The target, an RNA 2',3'-cyclic phosphodiesterase from Clostridia: MRLFVAVLLSEPMRQALLDTMAQMRAQGARGNFTRKENLHVTLAFLGETDAQGCVRAKRALDACAASCAPIPLQLGQAGRFGALWWAGLQNSAPLQALAQSAQNALRAEGFVLENRSFVPHITLARQVSAPTPLRLAVPSASCTAGRVSLMRSDRVNGVLRYTEIYAPSLSKAL

The starting binder, a 76-residue miniprotein: GYIVRLRNKGKSAIVRISKKGVSISGDVKAFEKLLKGVIDENYTDKNPDLPYNILLDAKEYYKDEDPDFEMTIEEV

A model of the two together, with the target as the first chain:
Amino acid sequence: MRLFVAVLLSEPMRQALLDTMAQMRAQGARGNFTRKENLHVTLAFLGETDAQGCVRAKRALDACAASCAPIPLQLGQAGRFGALWWAGLQNSAPLQALAQSAQNALRAEGFVLENRSFVPHITLARQVSAPTPLRLAVPSASCTAGRVSLMRSDRVNGVLRYTEIYAPSLSKAL
Amino acid sequence: GYIVRLRNKGKSAIVRISKKGVSISGDVKAFEKLLKGVIDENYTDKNPDLPYNILLDAKEYYKDEDPDFEMTIEEV
Repeated sequence: MRLFVAVLLSEPMRQALLDTMAQMRAQGARGNFTRKENLHVTLAFLGETDAQGCVRAKRALDACAASCAPIPLQLGQAGRFGALWWAGLQNSAPLQALAQSAQNALRAEGFVLENRSFVPHITLARQVSAPTPLRLAVPSASCTAGRVSLMRSDRVNGVLRYTEIYAPSLSKAL
Repeated sequence: GYIVRLRNKGKSAIVRISKKGVSISGDVKAFEKLLKGVIDENYTDKNPDLPYNILLDAKEYYKDEDPDFEMTIEEV
């Protein structure tokens, strides 16, 4: 099964991102827009993972969750790279620390991960084309993330779906 | 910068990303959906790891969509 580690978004943040995608469509953009239920911030990609790897991933997330307090999330501005459009996160030092803790715990369980600075983003759409340059205003939205999620990537009737299969609470005592 | 190597269904392409710009060689049309707009991208150093994070996400997404898709990313 294909696994990744993520932070999921509150309903208000999801709605702000849907409003951003509506701006794209209103300007004539076409492409593969991320479904509401698939919106997330990826912390680490695990790739193809067997049942024993899934057990190790859950153990890593338990260790990460025990060592981290809940963190603030705050939407930033939209950007693109090629035909991919994304929304950023601002004031993201707590999220970067959480990602580092998750990646360290995963490496301690034997996962081989990219050794590079984490730059958080939320994918809005892929393979985007538009008749004119897009101008987007991401609505202000913030939340507190209280868990770290192990996600499984599935195809259900040809549709990409991300399923949260394990999500320990961020429980570090302050 | 980065060297990105793409393979799918017997086609291959190389994308070289640097502060001077982007170059693409090989079977460019076979990867046009991924590469559209990348040629016009001025890589800026405002956030030097952002292109890599985006490409890693793209790698995993397209691998999920098409198991025959392969992408390798090398920093140079």

The binder's second helix lies across target strands carrying R2, F45, F81, L84, W86 and T123, and loops carrying E114 to H121, R126 and Q127. Every structure and binding change here is computed by a model, not measured. Each variant is compared with the incumbent, the best design so far, and swaps are always in the binder.

What do Y to G at position 52 and N to R at 53 do?

Result: The variant is expected to be a much weaker binder, with no reliable pose. Helix residues Y52 and N53 had hydrogen-bonded to target E114 and the S117/V119 backbone. Glycine may loosen the helix, and arginine may repel target R116.

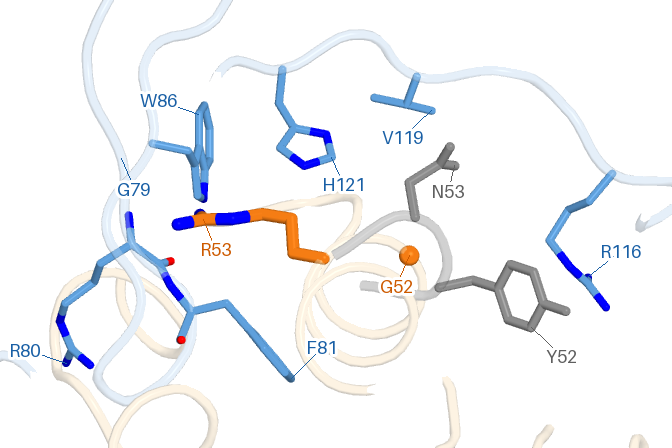
N to R at 53 and Y to G at 52, laid onto the earlier pose near target R116 and V119, with old side chains gray, new ones orange and target residues blue. In every panel, a dashed line is a polar contact in that particular model; the text goes by what most predictions agree on, which may be fewer bonds.

How about K to E at position 36 and A to I at 58?

Result: The pair is expected to help and becomes the incumbent. Loop residue 36, formerly just brushing the target, makes a backbone hydrogen bond with its A83. On the helix, isoleucine reaches target F81 and L84, plausibly filling hydrophobic space that alanine left open.

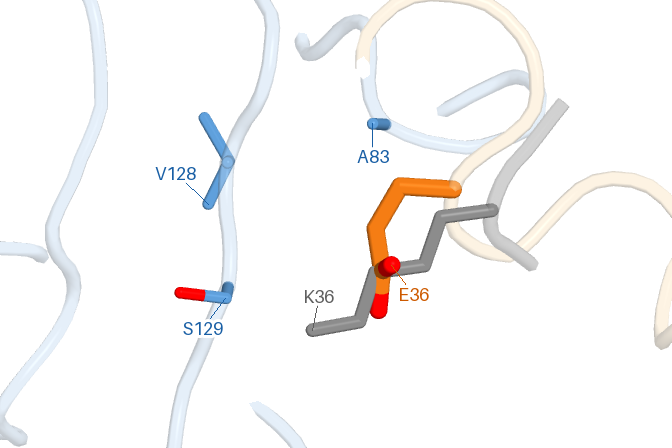
K to E at 36, beside target A83.

What follows from Y to L at position 52 and N to E at 53?

Result: This variant is inferior by the score. Binder E53 trades a hydrogen bond to the target's S117 backbone for a salt bridge with R116, but binder E75 loses its own bridge to that arginine. Leucine also gives up tyrosine's hold on target E114.

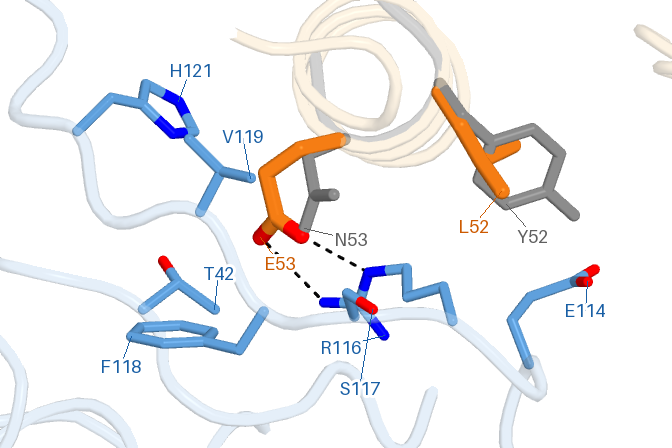
N to E at 53 and Y to L at 52, near target E114 and R116.

What about E to P at position 36 and L to V at 55?

Result: They are predicted to be very damaging, and the pose shifts. Proline, which has no backbone NH, loses the hydrogen bond to target A83, while the shorter valine on the helix no longer reaches target F81.

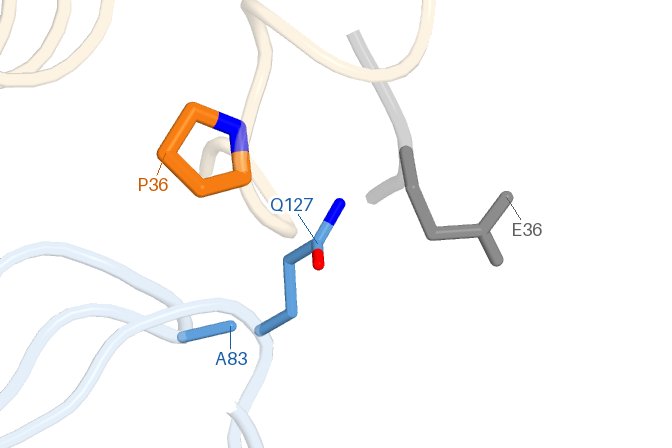
E to P at 36 near target A83 and Q127, with the old binder laid onto the new pose.

How do V to A at position 38, P to L at 51 and K to A at 63 fare?

Result: The trio is predicted to be advantageous and is carried forward. Loop residue A38 and helix residue L51 now rest against target F81, probably burying its ring better. A63 mostly withdraws from target R2, removing a positive charge beside an arginine.

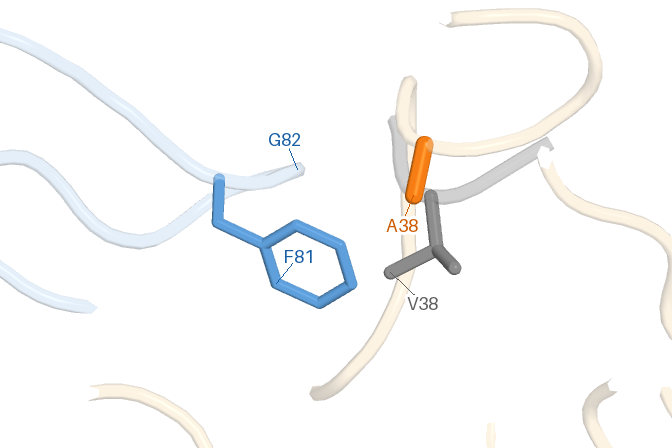
V to A at 38, beside target F81 and G82.

What happens with Y to F at position 2, Y to I at 43 and Y to L at 61?

Result: These swaps are expected to hurt. Some packing survives at each site, but the tyrosines' hydrogen bonds go: strand residue 2 to target R116, loop residue 43 to the G82 backbone, and helix residue 61 to N32.

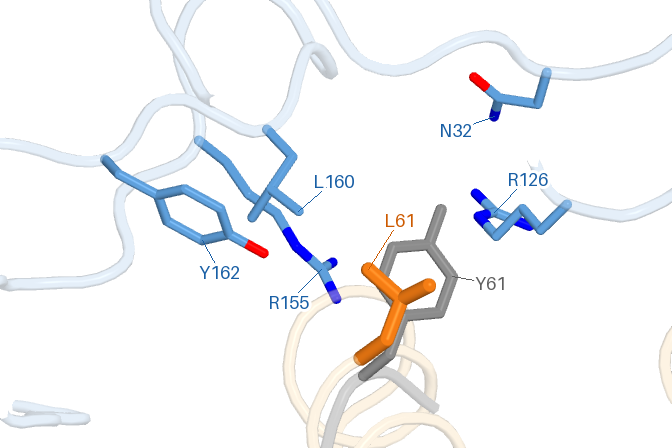
Y to L at 61, near target N32, R126 and L160.

And Y to R at position 43 with D to S at 49?

Result: A far weaker binder is expected. Arginine abandons target F81 and sits close to the like charge of R80, while serine on the helix drops a salt bridge to target R116. Both changes plausibly suit these positive patches poorly.

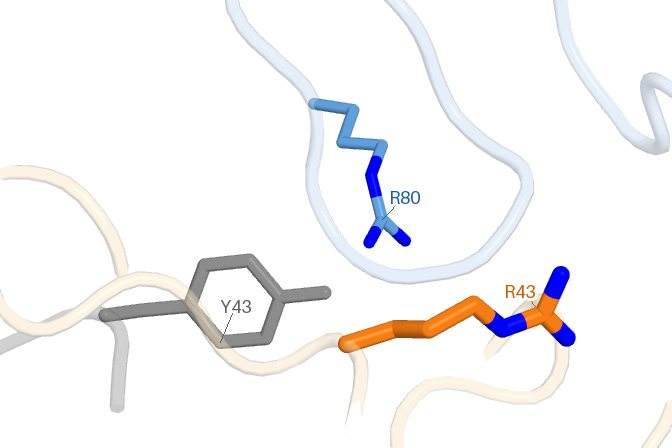
Y to R at 43 beside target R80, with the old binder laid onto the new pose.

What comes of P to K at position 48, L to F at 50 and D to G at 64?

Result: These helix swaps are expected to hurt badly. K48 finds no lasting partner, and G64 forfeits salt bridges to target R2 and R155. F50 adds target H121 to its W86 and V119 contacts, but binder I17 and Y43 lose F81, so the larger ring may disturb the fit.

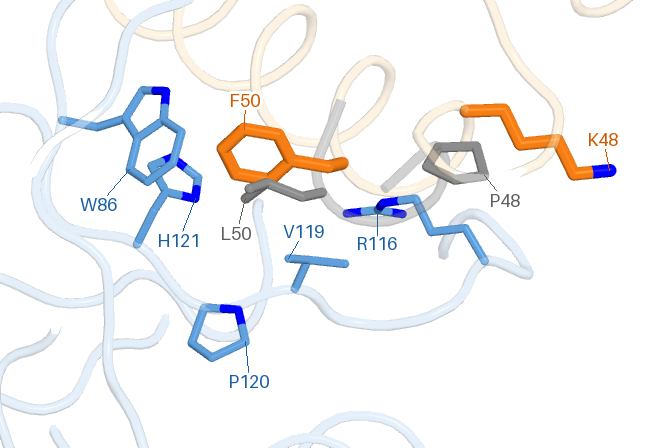
L to F at 50 and P to K at 48, near target W86, R116 and V119.

Next, what of N to E at position 47, D to M at 57, E to D at 60 and A to T at 63?

Result: The variant is far inferior by the score, and the model cannot place it confidently. Mid-helix D57 had hydrogen-bonded to target H121 and T123 and paired with R126, roles methionine cannot fill. A shorter acid at 60 may also miss target R2. Residues 47 and 63 had only grazed the target.

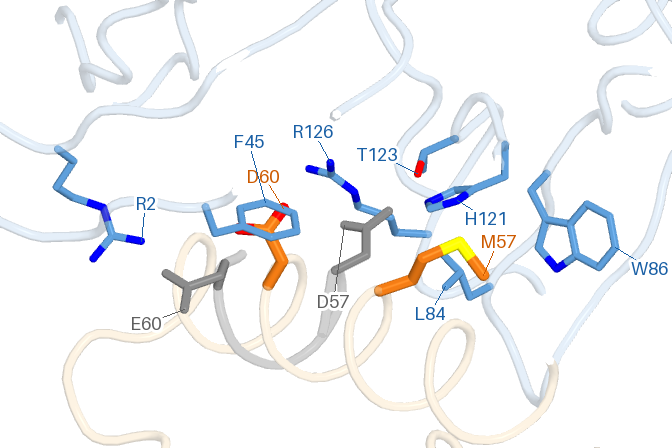
D to M at 57 and E to D at 60, near target R2, H121, T123 and R126.

Where do Y to R at position 2, Y to L at 52 and D to K at 64 lead?

Result: They are predicted to be tolerated, with about the same standing, so the incumbent stays. Residue 2 switches from target R116 to the N115 backbone, L52 lets go of target E114, and K64 loses the bridges to target R2 and R155. Those bridges appear dispensable here, perhaps offset by new packing from binder E36.

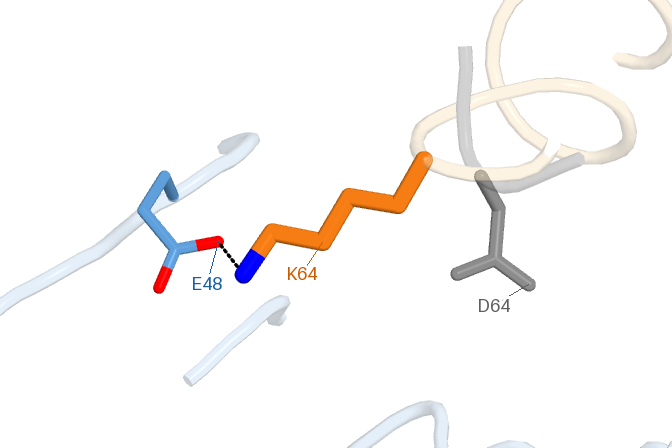
D to K at 64 near target E48, with the old binder laid onto the new pose.

What is the effect of L to F at position 56 and E to F at 60?

Result: The model finds the pair damaging. On the helix, F56 keeps leucine's partners, target F45 and E114. F60 lies against target R2, F4 and F45 but loses the salt bridge to R2, suggesting that extra packing does not replace the charge pairing.

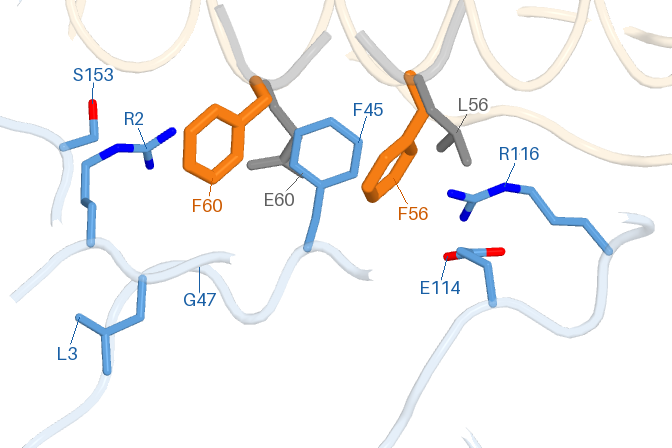
E to F at 60 and L to F at 56, near target R2, F45 and E114.

How about L to V at position 55, L to K at 56 and D to L at 64?

Result: Much weaker binding is predicted, without a dependable pose. The leucines had covered target F81 and F45. Since position 64 gave up its charge in a tolerated variant, their loss is the likelier cause.

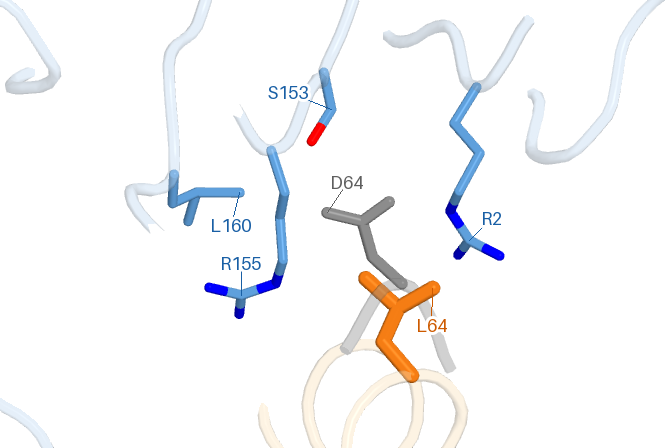
D to L at 64, near target R2 and R155.

What do I to K at position 17 and E to V at 60 bring?

Result: They are expected to hurt greatly, and no convincing pose emerges. Lysine puts a charge on a strand position that lay against target F81, and valine cannot pair with target R2. Either could be responsible.

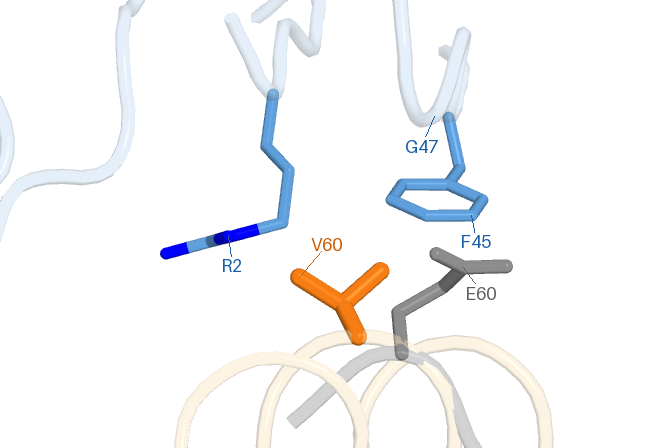
E to V at 60, near target R2 and F45.

What about L to I at position 50, I to L at 58, Y to K at 61 and Y to H at 62?

Result: This set of helix swaps is far inferior by the score. I50 keeps the old contacts, but L58 loses target F81. K61 gives up target N32, R126 and L160, and H62 loses the hydrogen bond to Q127, suggesting that the tyrosines' reach matters.

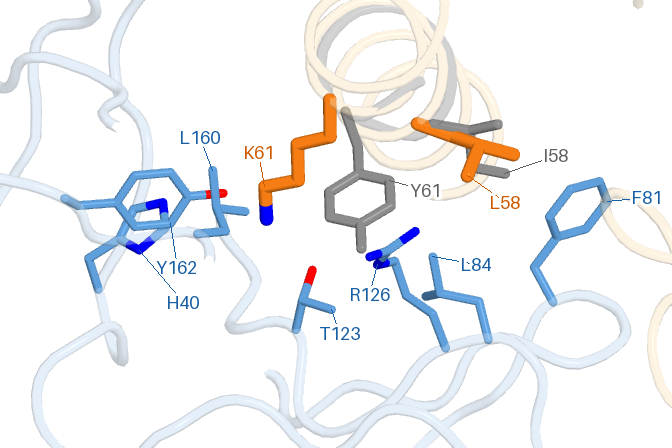
Y to K at 61 and I to L at 58, near target F81, L84, R126 and L160.

How does T to D at position 44 fare with Y to L at 52, N to E at 53 and I to V at 73?

Result: It is expected to give a stronger binder, the new incumbent. Loop residue D44 gains a salt bridge and backbone hydrogen bonds with target R80, where threonine had no steady contact. L52 leaves target E114, strand residue V73 meets it, and E53 pairs with R116. The swaps at 52 and 53 were expected to hurt earlier, so D44, V73 or the changed background probably makes the difference.

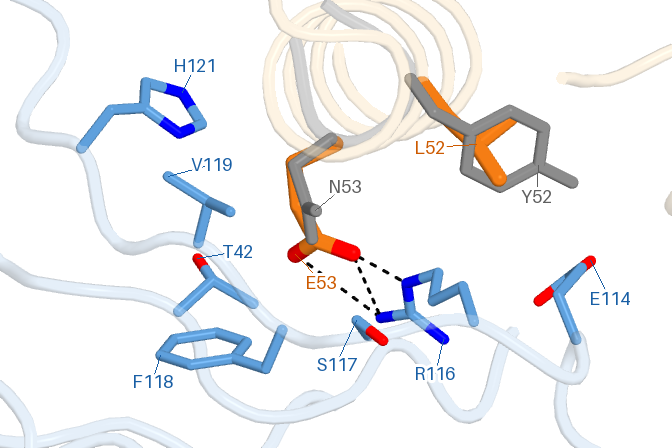
N to E at 53 and Y to L at 52, near target E114, R116 and F118.

What happens with V to G at position 22, D to S at 49, L to V at 51 and I to D at 54?

Result: The combination is predicted to be severely damaging and yields no trustworthy pose. Helix residue I54 had nestled among target F81, L84, W86 and H121, where a buried charge is probably costly. The other swaps shorten side chains beside target F81 and S117.

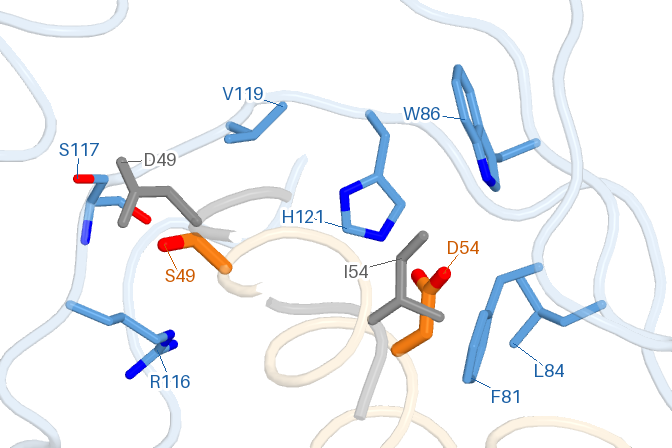
I to D at 54 and D to S at 49, near target F81, L84, W86 and S117.

And V to I at position 4 with Y to L at 43?

Result: This variant is superior by the score and takes over. Strand residue 4 stays clear of the target, leucine rests on target F81 as tyrosine did, and binder L55 regains that ring. These small contact changes do not fully explain the gain.

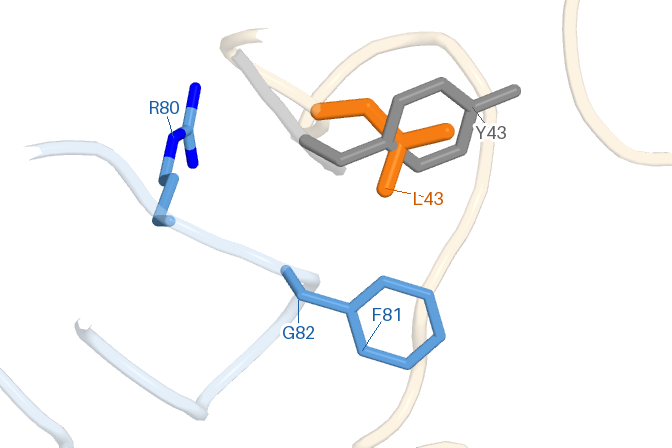
Y to L at 43, beside target F81.

What do E to D at position 36 and I to M at 58 do?

Result: They are expected to hurt substantially. The shorter D36 keeps target A83 and Q127 but loses L84 and R126, and M58 slips off target F81. Binder N42 and D44 also lose backbone hydrogen bonds, hinting that the loop loosens.

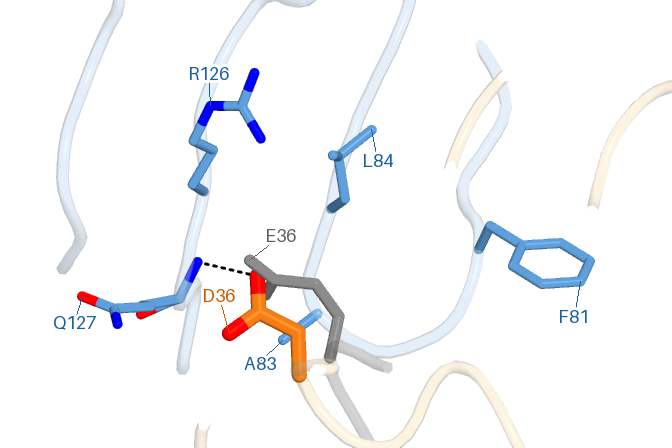
E to D at 36, near target A83, L84, R126 and Q127.

The best design is the incumbent that gained I4 and L43, far superior to the start by the score and with a confidently predicted interface: GYIIRLRNKGKSAIVRISKKGVSISGDVKAFEKLLEGAIDENLDDKNPDLLLEILLDIKEYYADEDPDFEMTVEEV

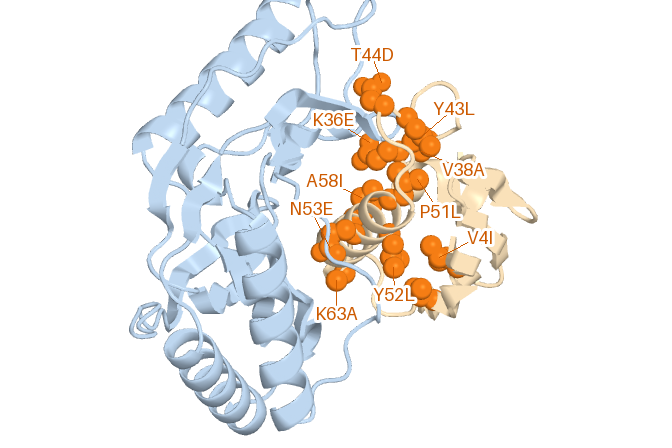
The whole final complex, target pale blue and binder pale orange, with side chains that differ from the start as orange spheres.

What does this target want from a binder?

The predictions favor hydrophobic cover for target F81, L84 and W86, supplied by binder A38, L43, L50, L51, I54, L55 and I58, with L56 on target F45. Around this they favor acids facing target arginines: D44 at R80, E60 at R2, and D57 at R126, where it also hydrogen-bonds to H121 and T123. Binder E36 holds the A83 backbone, and tyrosines at 61 and 62 reach target N32 and Q127. Positions 52, 53 and 64 appear more dependent on context.

The predictions disfavor charges in the hydrophobic patch, arginine beside the target's arginines, and shortening residues 36 or 55. Because every variant combines swaps, these preferences remain inferences.